A nanobody against a HIT family protein from Dependentiae

The target is a protein of the histidine triad (HIT) family from an unclassified member of Candidatus Dependentiae, and the sequence used may be only one domain of it. The binder is a nanobody of 114 residues, numbered sequentially along the chain rather than by an antibody scheme.

Target sequence: MVQGEKSIFSKIIAHEISAKIIAETDDLIVIEDIAPKAEIHYLIIPKKEIRDVQSFHQGDFVLAGKMFEMAQQLSRTIPGAEQFRLVINSGEKVGQKVFHLHMHFLAGKMFFKDVV

Starting nanobody: DVQLQESGGGLVQAGGSLRLSCAASGSALSSYVTGWWRQAPGKEREFVARIKRSGTINLADSVKGRFTISIDSAENTLALQMNRLKPEDTAVYYCFASRFALYWGQGTQVTVSS

A model of the two together, with the target as the first chain:
Amino acid sequence: MVQGEKSIFSKIIAHEISAKIIAETDDLIVIEDIAPKAEIHYLIIPKKEIRDVQSFHQGDFVLAGKMFEMAQQLSRTIPGAEQFRLVINSGEKVGQKVFHLHMHFLAGKMFFKDVV
Amino acid sequence: DVQLQESGGGLVQAGGSLRLSCAASGSALSSYVTGWWRQAPGKEREFVARIKRSGTINLADSVKGRFTISIDSAENTLALQMNRLKPEDTAVYYCFASRFALYWGQGTQVTVSS
Repeated sequence: MVQGEKSIFSKIIAHEISAKIIAETDDLIVIEDIAPKAEIHYLIIPKKEIRDVQSFHQGDFVLAGKMFEMAQQLSRTIPGAEQFRLVINSGEKVGQKVFHLHMHFLAGKMFFKDVV
Repeated sequence: DVQLQESGGGLVQAGGSLRLSCAASGSALSSYVTGWWRQAPGKEREFVARIKRSGTINLADSVKGRFTISIDSAENTLALQMNRLKPEDTAVYYCFASRFALYWGQGTQVTVSS
């Protein structure tokens, strides 16, 4: 997908564009969503620019485990995040708008009607 | 949790050097992504340098070739060696460490006179 241009998330990871950073590991960055859909709305983003879940190579699945570990840790440290939704929109037809894999972490009161 | 304290800031003439230090307590810095950000008066905080747990280093373009970042595991300190300083390097320099949260020091002032 990327044709020599970094995704917006890759630019944020490189600190070329500003974002509210919540946490960072060697492989992940966590930022606030700029248009929150819940009281707590973060994006858990692998630094490796993977388009979507469908694009994982065999070695990439360790990143999924690290993303879930991050969600668990956020729920333990952030008040009001003890229960949460994790959402990945994997594909344009289901609402993915940035083609750099990211997982929504949603907690507290939701500002939307549940779809499931 | 980790607690961070910067030192080594001060006034230096353009072209000079300073070495900043960030002492950590509570946890080993080697367990974190660590680095430096800076904030000039009236500006947003700006990325300077990062070192991953893996040892991979990233520097902002504005400081490449002039600044070096390193960890001393025995002293549990993070250092920023700043050479060929310019007036535009004037800022408060903040040490950070992160894994599942961000931890910041209180900052140390660097002033580069022309």

The site centres on target residues I21 to D26, which include a short strand, I22 to E24. Nearby lie I13, H15 and K47, along with a helix bearing E69, M70 and Q73. All structures and outcomes here are computed predictions, not measurements, and real binding may differ. Each mutant is made from the best design so far, called the current lead, and compared with it.

The first mutant, F96Y at the base of CDR3, is predicted to improve binding. The substitution adds a hydroxyl to the ring, but phenylalanine and tyrosine alike only graze target E24. Elsewhere, binder R50 stops packing against E24 while keeping its salt bridge to it. These contacts do not explain the gain. F96Y is carried forward as the current lead.

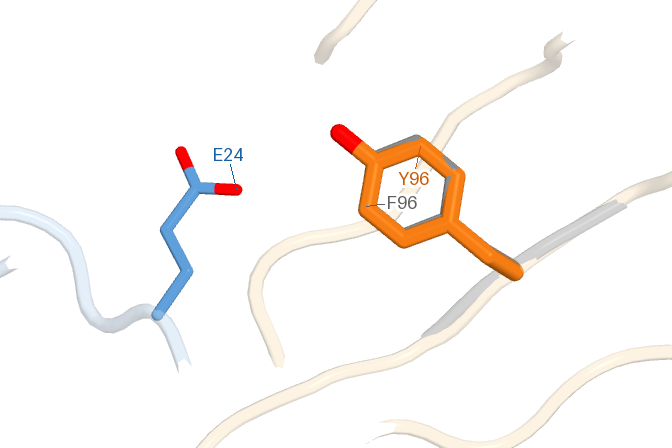
F96Y beside target E24, with the old side chain in gray, the new one in orange and target residues in blue. Dashes in these pictures mark polar contacts in a single prediction; the text counts only contacts that most of the models share.

With S98M, in CDR3, predicted affinity decreases sharply. Serine packs against target E24 and hydrogen bonds to its backbone, whereas the methionine mutant cannot be placed on the target with confidence. A long side chain without a hydroxyl probably neither fits so close to the strand nor replaces the bond.

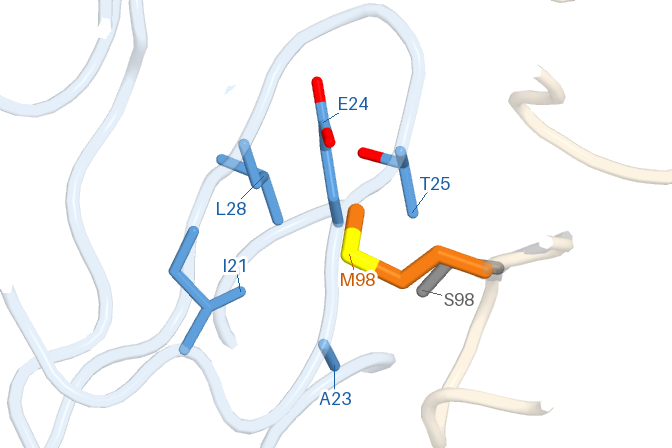
S98M overlaid on the earlier design's pose, near target I21, A23, E24 and T25.

R50N, in CDR2, is predicted to weaken binding. Arginine hydrogen bonds to target H15 and the backbone of I13 and forms a salt bridge with E24, although it sits near the like charge of K47. Asparagine, shorter and neutral, keeps only the bond to H15. Binder W37 also loses its packing on H15, and binder K52 its hold on D26. Relief from the nearby positive charge apparently does not repay these losses.

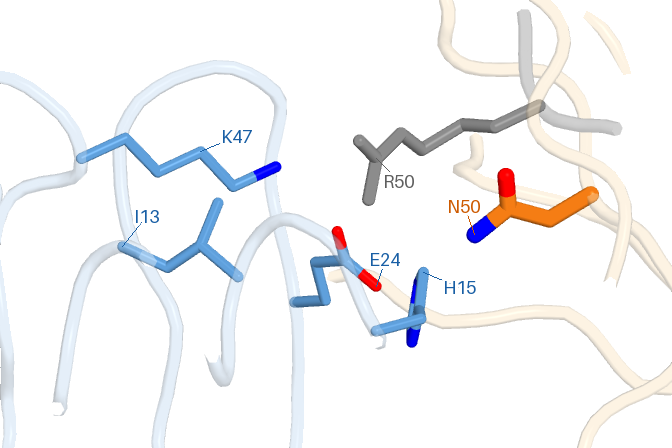
R50N with target I13, H15, E24 and K47.

The S98T mutant ranks worse than the current lead. Threonine preserves both the hydrogen bond to the target's E24 backbone and the packing on that residue, so the contacts offer no direct explanation. Its extra methyl group may be awkward in a space that suits serine.

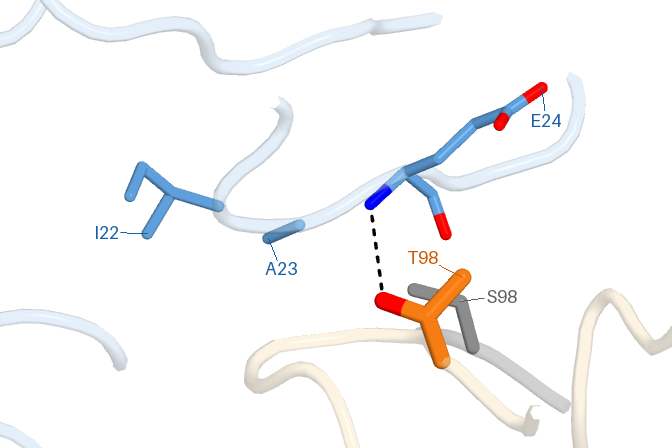
S98T next to target I22, A23 and E24.

R53K, in CDR2, leaves predicted affinity about the same. Lysine gives up the packing that arginine makes on target D26, but the hydrogen bond from the binder's backbone to D26 survives. That bond needs no particular side chain, which may be why the exchange matters little. The lead keeps arginine.

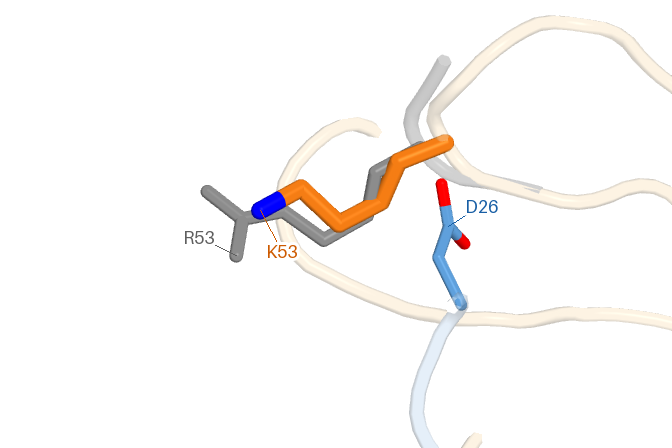
R53K beside target D26.

F100L, in CDR3, is predicted to impair binding severely. Phenylalanine lies against E69, M70 and Q73 on the target helix, and with leucine no reliable pose emerges. Leucine is also hydrophobic, so the result suggests that this patch needs the reach or the broad, flat face of the ring.

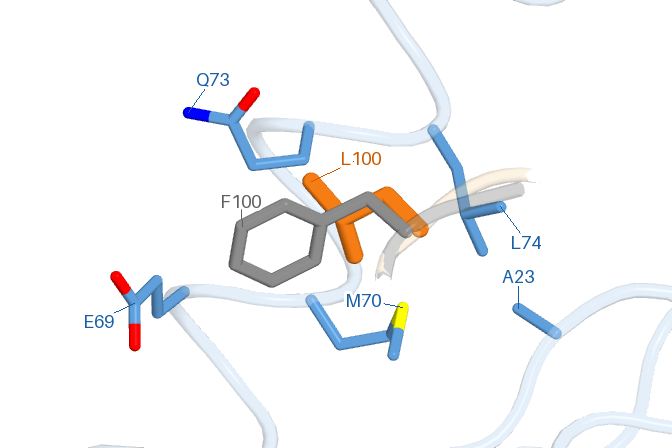
F100L superimposed on the earlier design's pose, with target A23, E69, M70, Q73 and L74.

Predicted affinity decreases greatly with S98D. In place of the serine's hydrogen bond and packing at target E24, there is no dependable docking at all. Aspartate is small and polar, but it normally cannot donate a hydrogen bond, and it would bring a negative charge close to a glutamate. Either feature could account for the result.

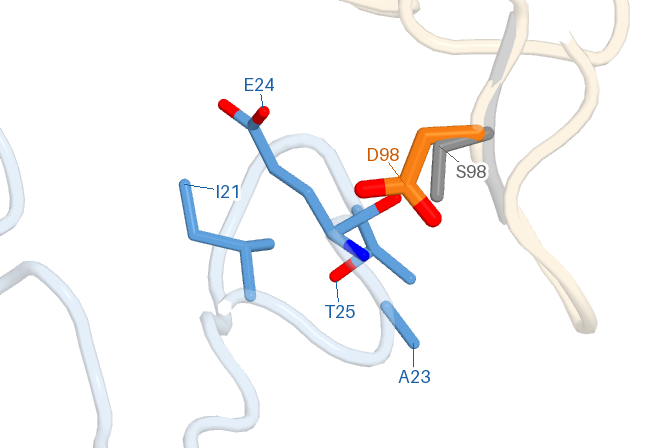
S98D laid onto the earlier design's pose, near target I21, A23, E24 and T25.

R50L ranks worse. Leucine packs on target E24 but makes none of the arginine's polar contacts with I13, H15 and E24, and the nanobody shifts. Binder W37 leaves H15, packs on I22 and hydrogen bonds to the backbone of I21. Binder V33 loses E24, binder K52 loses its bond to the D26 backbone, and binder E44 comes near the like charge of target E32. The arginine's polar contacts seem to help fix the orientation of the whole binder.

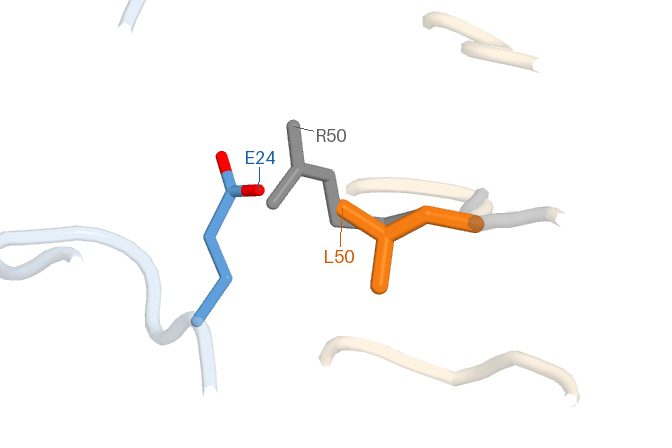
R50L beside target E24, with the old binder laid onto the new pose.

V33Y, in CDR1, is predicted to weaken binding greatly. Valine rests against target E24, T25 and D26, in the middle of the site, while the tyrosine mutant has no trustworthy pose. The much larger ring probably holds the two surfaces apart.

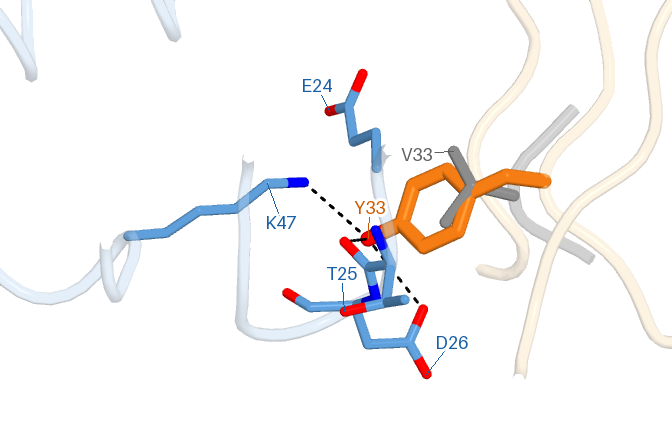
V33Y with target E24, T25, D26 and K47.

The L102Q mutant, altered in CDR3, ranks about level with the current lead. Leucine only brushes target I21 and I22 in the lead, and glutamine packs on I21. The closer contact may be offset by the cost of setting a polar amide against a hydrophobic residue. The substitution is not kept.

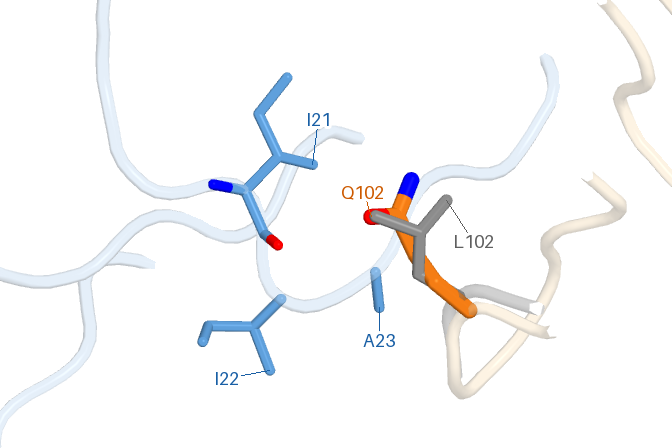
L102Q alongside target I21, I22 and A23.

For A101W, also in CDR3, predicted affinity decreases steeply. Alanine makes only glancing contact with target I22 and A23, and tryptophan leaves the placement of the binder uncertain. A light contact need not mean spare room, and the indole is probably too large for the space beside the strand.

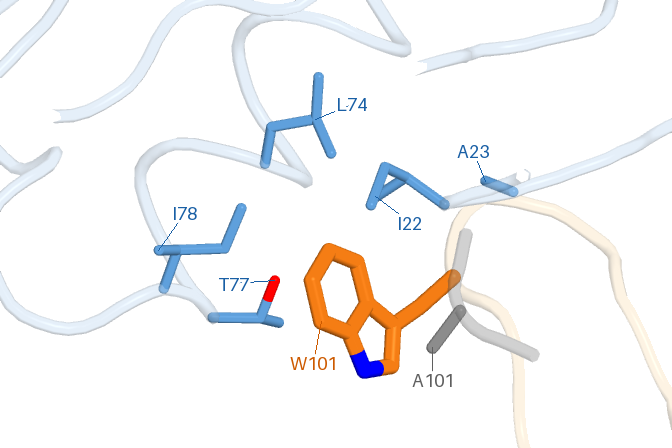
A101W with target I22, A23, L74, T77 and I78.

R50Y ranks far worse. The arginine's links to target I13, H15 and E24 give way to a complex that cannot be modelled confidently. Like asparagine and leucine, tyrosine lacks the charge for a salt bridge, and its rigid ring may also be harder to accommodate than either.

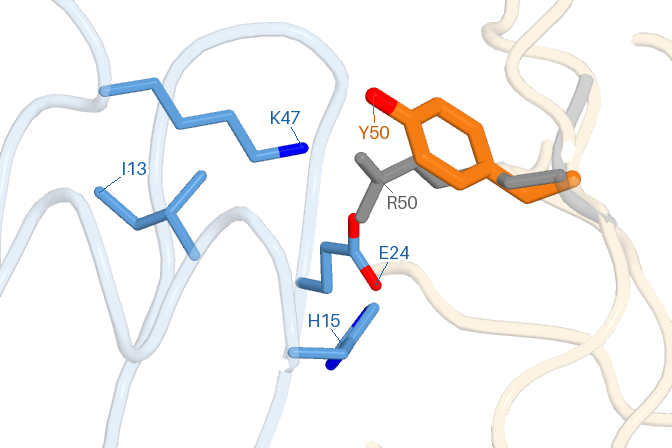
R50Y overlaid on the earlier design's pose, among target I13, H15, E24 and K47.

L102M is predicted to strengthen binding. Where leucine skims target I21 and I22, methionine packs on I21, I22 and A23, and its backbone hydrogen bonds to the backbone of I22. An unbranched, flexible side chain plausibly settles along this hydrophobic stretch and lets the main chains approach. Glutamine is unbranched too, but its polar tip is a poorer match. The current lead now carries F96Y+L102M.

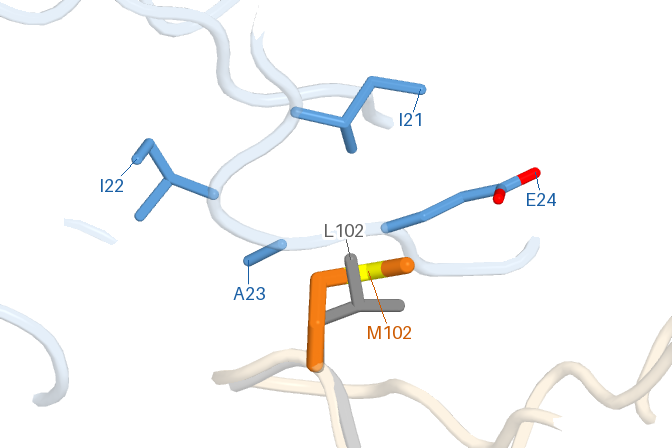
L102M alongside target I21, I22, A23 and E24.

M102Y is predicted to impair binding greatly. Tyrosine still packs on target I21, I22 and A23, and it adds both packing and a hydrogen bond at E24. However, the bond between the binder's backbone and that of I22 disappears. The ring may push CDR3 away from the strand or disturb E24, which also serves R50 and S98 of the binder. A wider spread of contacts does not by itself make a better fit.

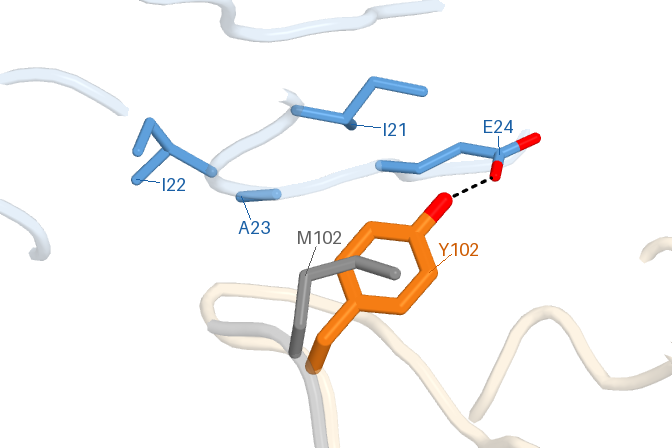
M102Y alongside target I21, I22, A23 and E24.

F100S ranks far below the current lead. The phenylalanine's packing on target E69, M70 and Q73 is exchanged for a binder with no convincing position. Serine can cover little of the helix, and together with the leucine mutant this points to a need for a large ring here.

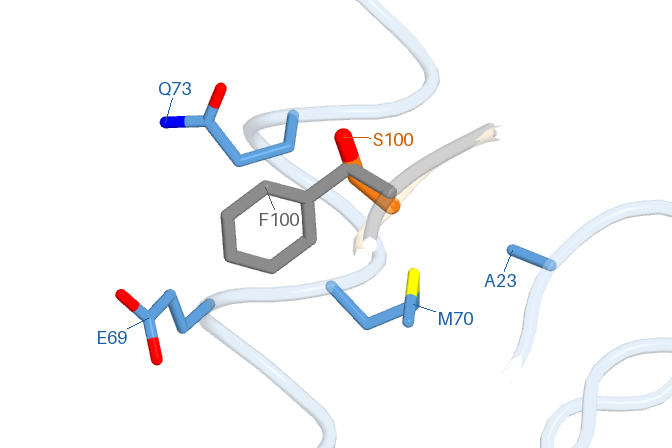
F100S superimposed on the earlier design's pose, with target A23, E69, M70 and Q73.

With K52L, in CDR2, predicted affinity increases greatly. Lysine packs on target D26 and hydrogen bonds to its backbone, but it also places a positive charge near target K47. Leucine gives up the bond, keeps the packing and removes the like charge. Shedding that repulsion while still covering D26 is a likely source of the gain. The current lead becomes K52L+F96Y+L102M.

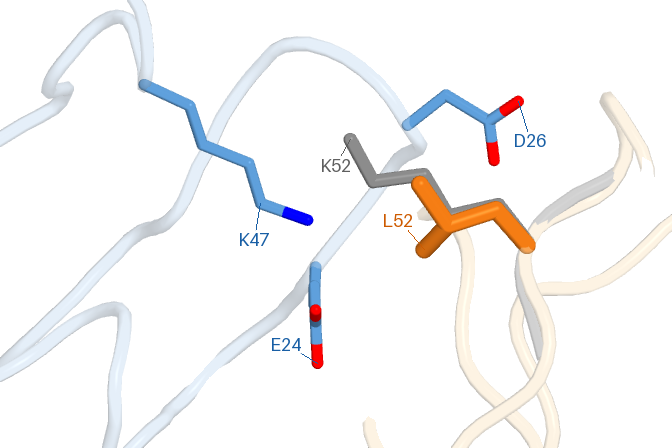
K52L with target E24, D26 and K47.

The R53Y mutant is predicted to weaken binding. Tyrosine retains the arginine's packing and backbone hydrogen bond at target D26, and adds packing on T25 and a bond to the D26 backbone. Binder S54 gains a further bond to D26. These additions do not explain the decline. Since lysine is tolerated here, a positive charge near the acidic D26 may be what tyrosine lacks.

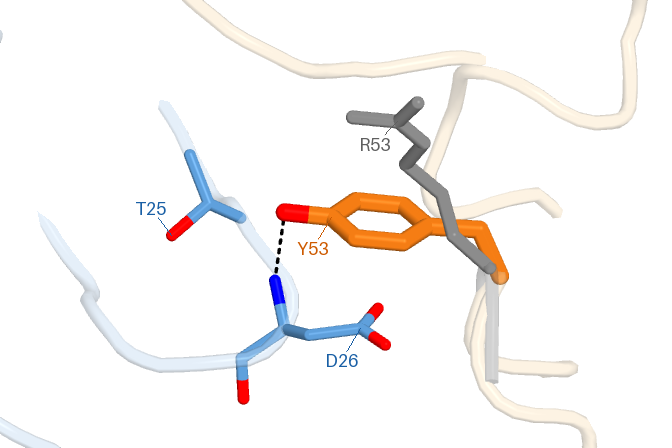
R53Y beside target T25 and D26.

Predicted affinity decreases with L52S. Leucine packs on target D26, whereas serine hardly reaches it. Both are neutral, so avoiding repulsion from target K47 appears to be only part of what this position needs, and enough bulk to lie against D26 also counts.

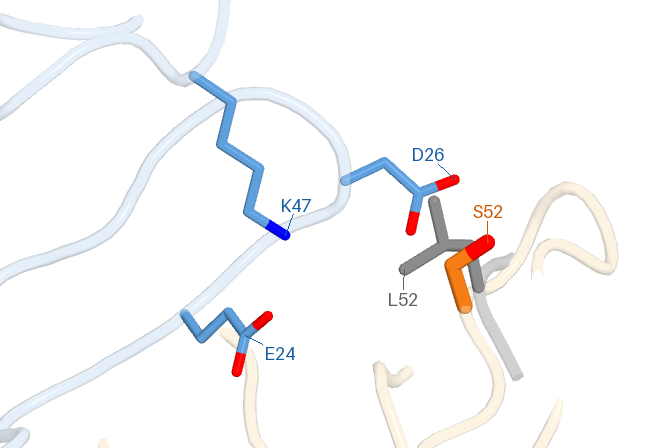
L52S with target E24, D26 and K47.

V33E is predicted to impair binding heavily. Valine packs on target E24 and T25 in the current lead, and the glutamate mutant finds no credible pose. The longer side chain would put a negative charge beside E24 and D26. Taken with the tyrosine mutant, this suggests a tight spot suited to a compact, nonpolar residue.

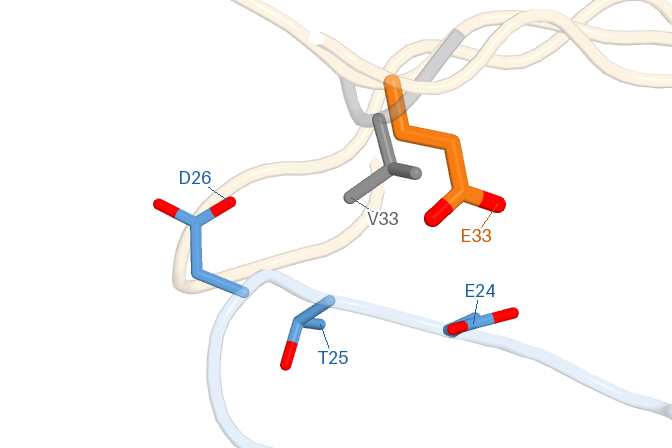
V33E near target E24, T25 and D26.

The best design overall is K52L+F96Y+L102M. It ranks far better than the starting nanobody, and its interface is predicted with confidence.

Final nanobody: DVQLQESGGGLVQAGGSLRLSCAASGSALSSYVTGWWRQAPGKEREFVARILRSGTINLADSVKGRFTISIDSAENTLALQMNRLKPEDTAVYYCYASRFAMYWGQGTQVTVSS

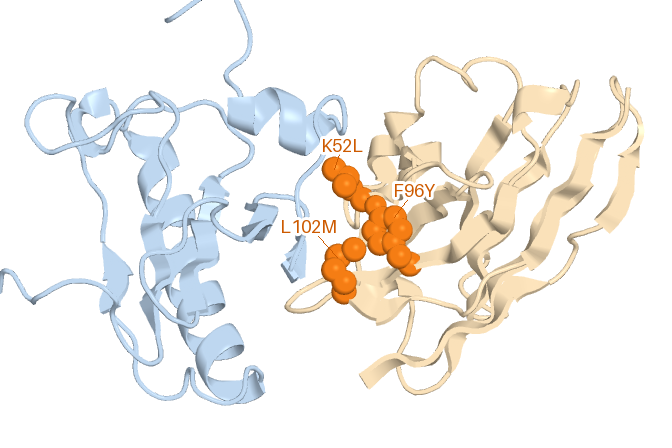
The whole final complex, with the target in pale blue, the binder in pale orange and the side chains that differ from the start as orange spheres.

The predictions favor a binder that lies close along the target strand. In the final design, CDR3 makes backbone-to-backbone hydrogen bonds from M102 to target I22 and from R99 to target E24. Around these, the preferred binder residues are a flexible, hydrophobic methionine at 102, a small serine at 98 to bond with the E24 backbone, alanine at 101 and a compact valine at 33. Phenylalanine at 100 covers the target helix. Framework residues W37 and F47 rest on target H15, with W37 also on I21, though neither was varied. Tyrosine is preferred to phenylalanine at 96 for reasons the contacts leave open.

In CDR2, the predictions favor arginine at 50, where it links target I13, H15 and E24, and a neutral, hydrophobic leucine at 52, where it packs on D26 without bringing another positive charge to K47. Position 53 accepts arginine or lysine, with its backbone and that of S54 bonding to D26. They disfavor large rings at 33, 50, 53, 101 and 102, acidic residues at 33 and 98, anything bulkier than serine at 98, and smaller replacements for R50, L52 or F100.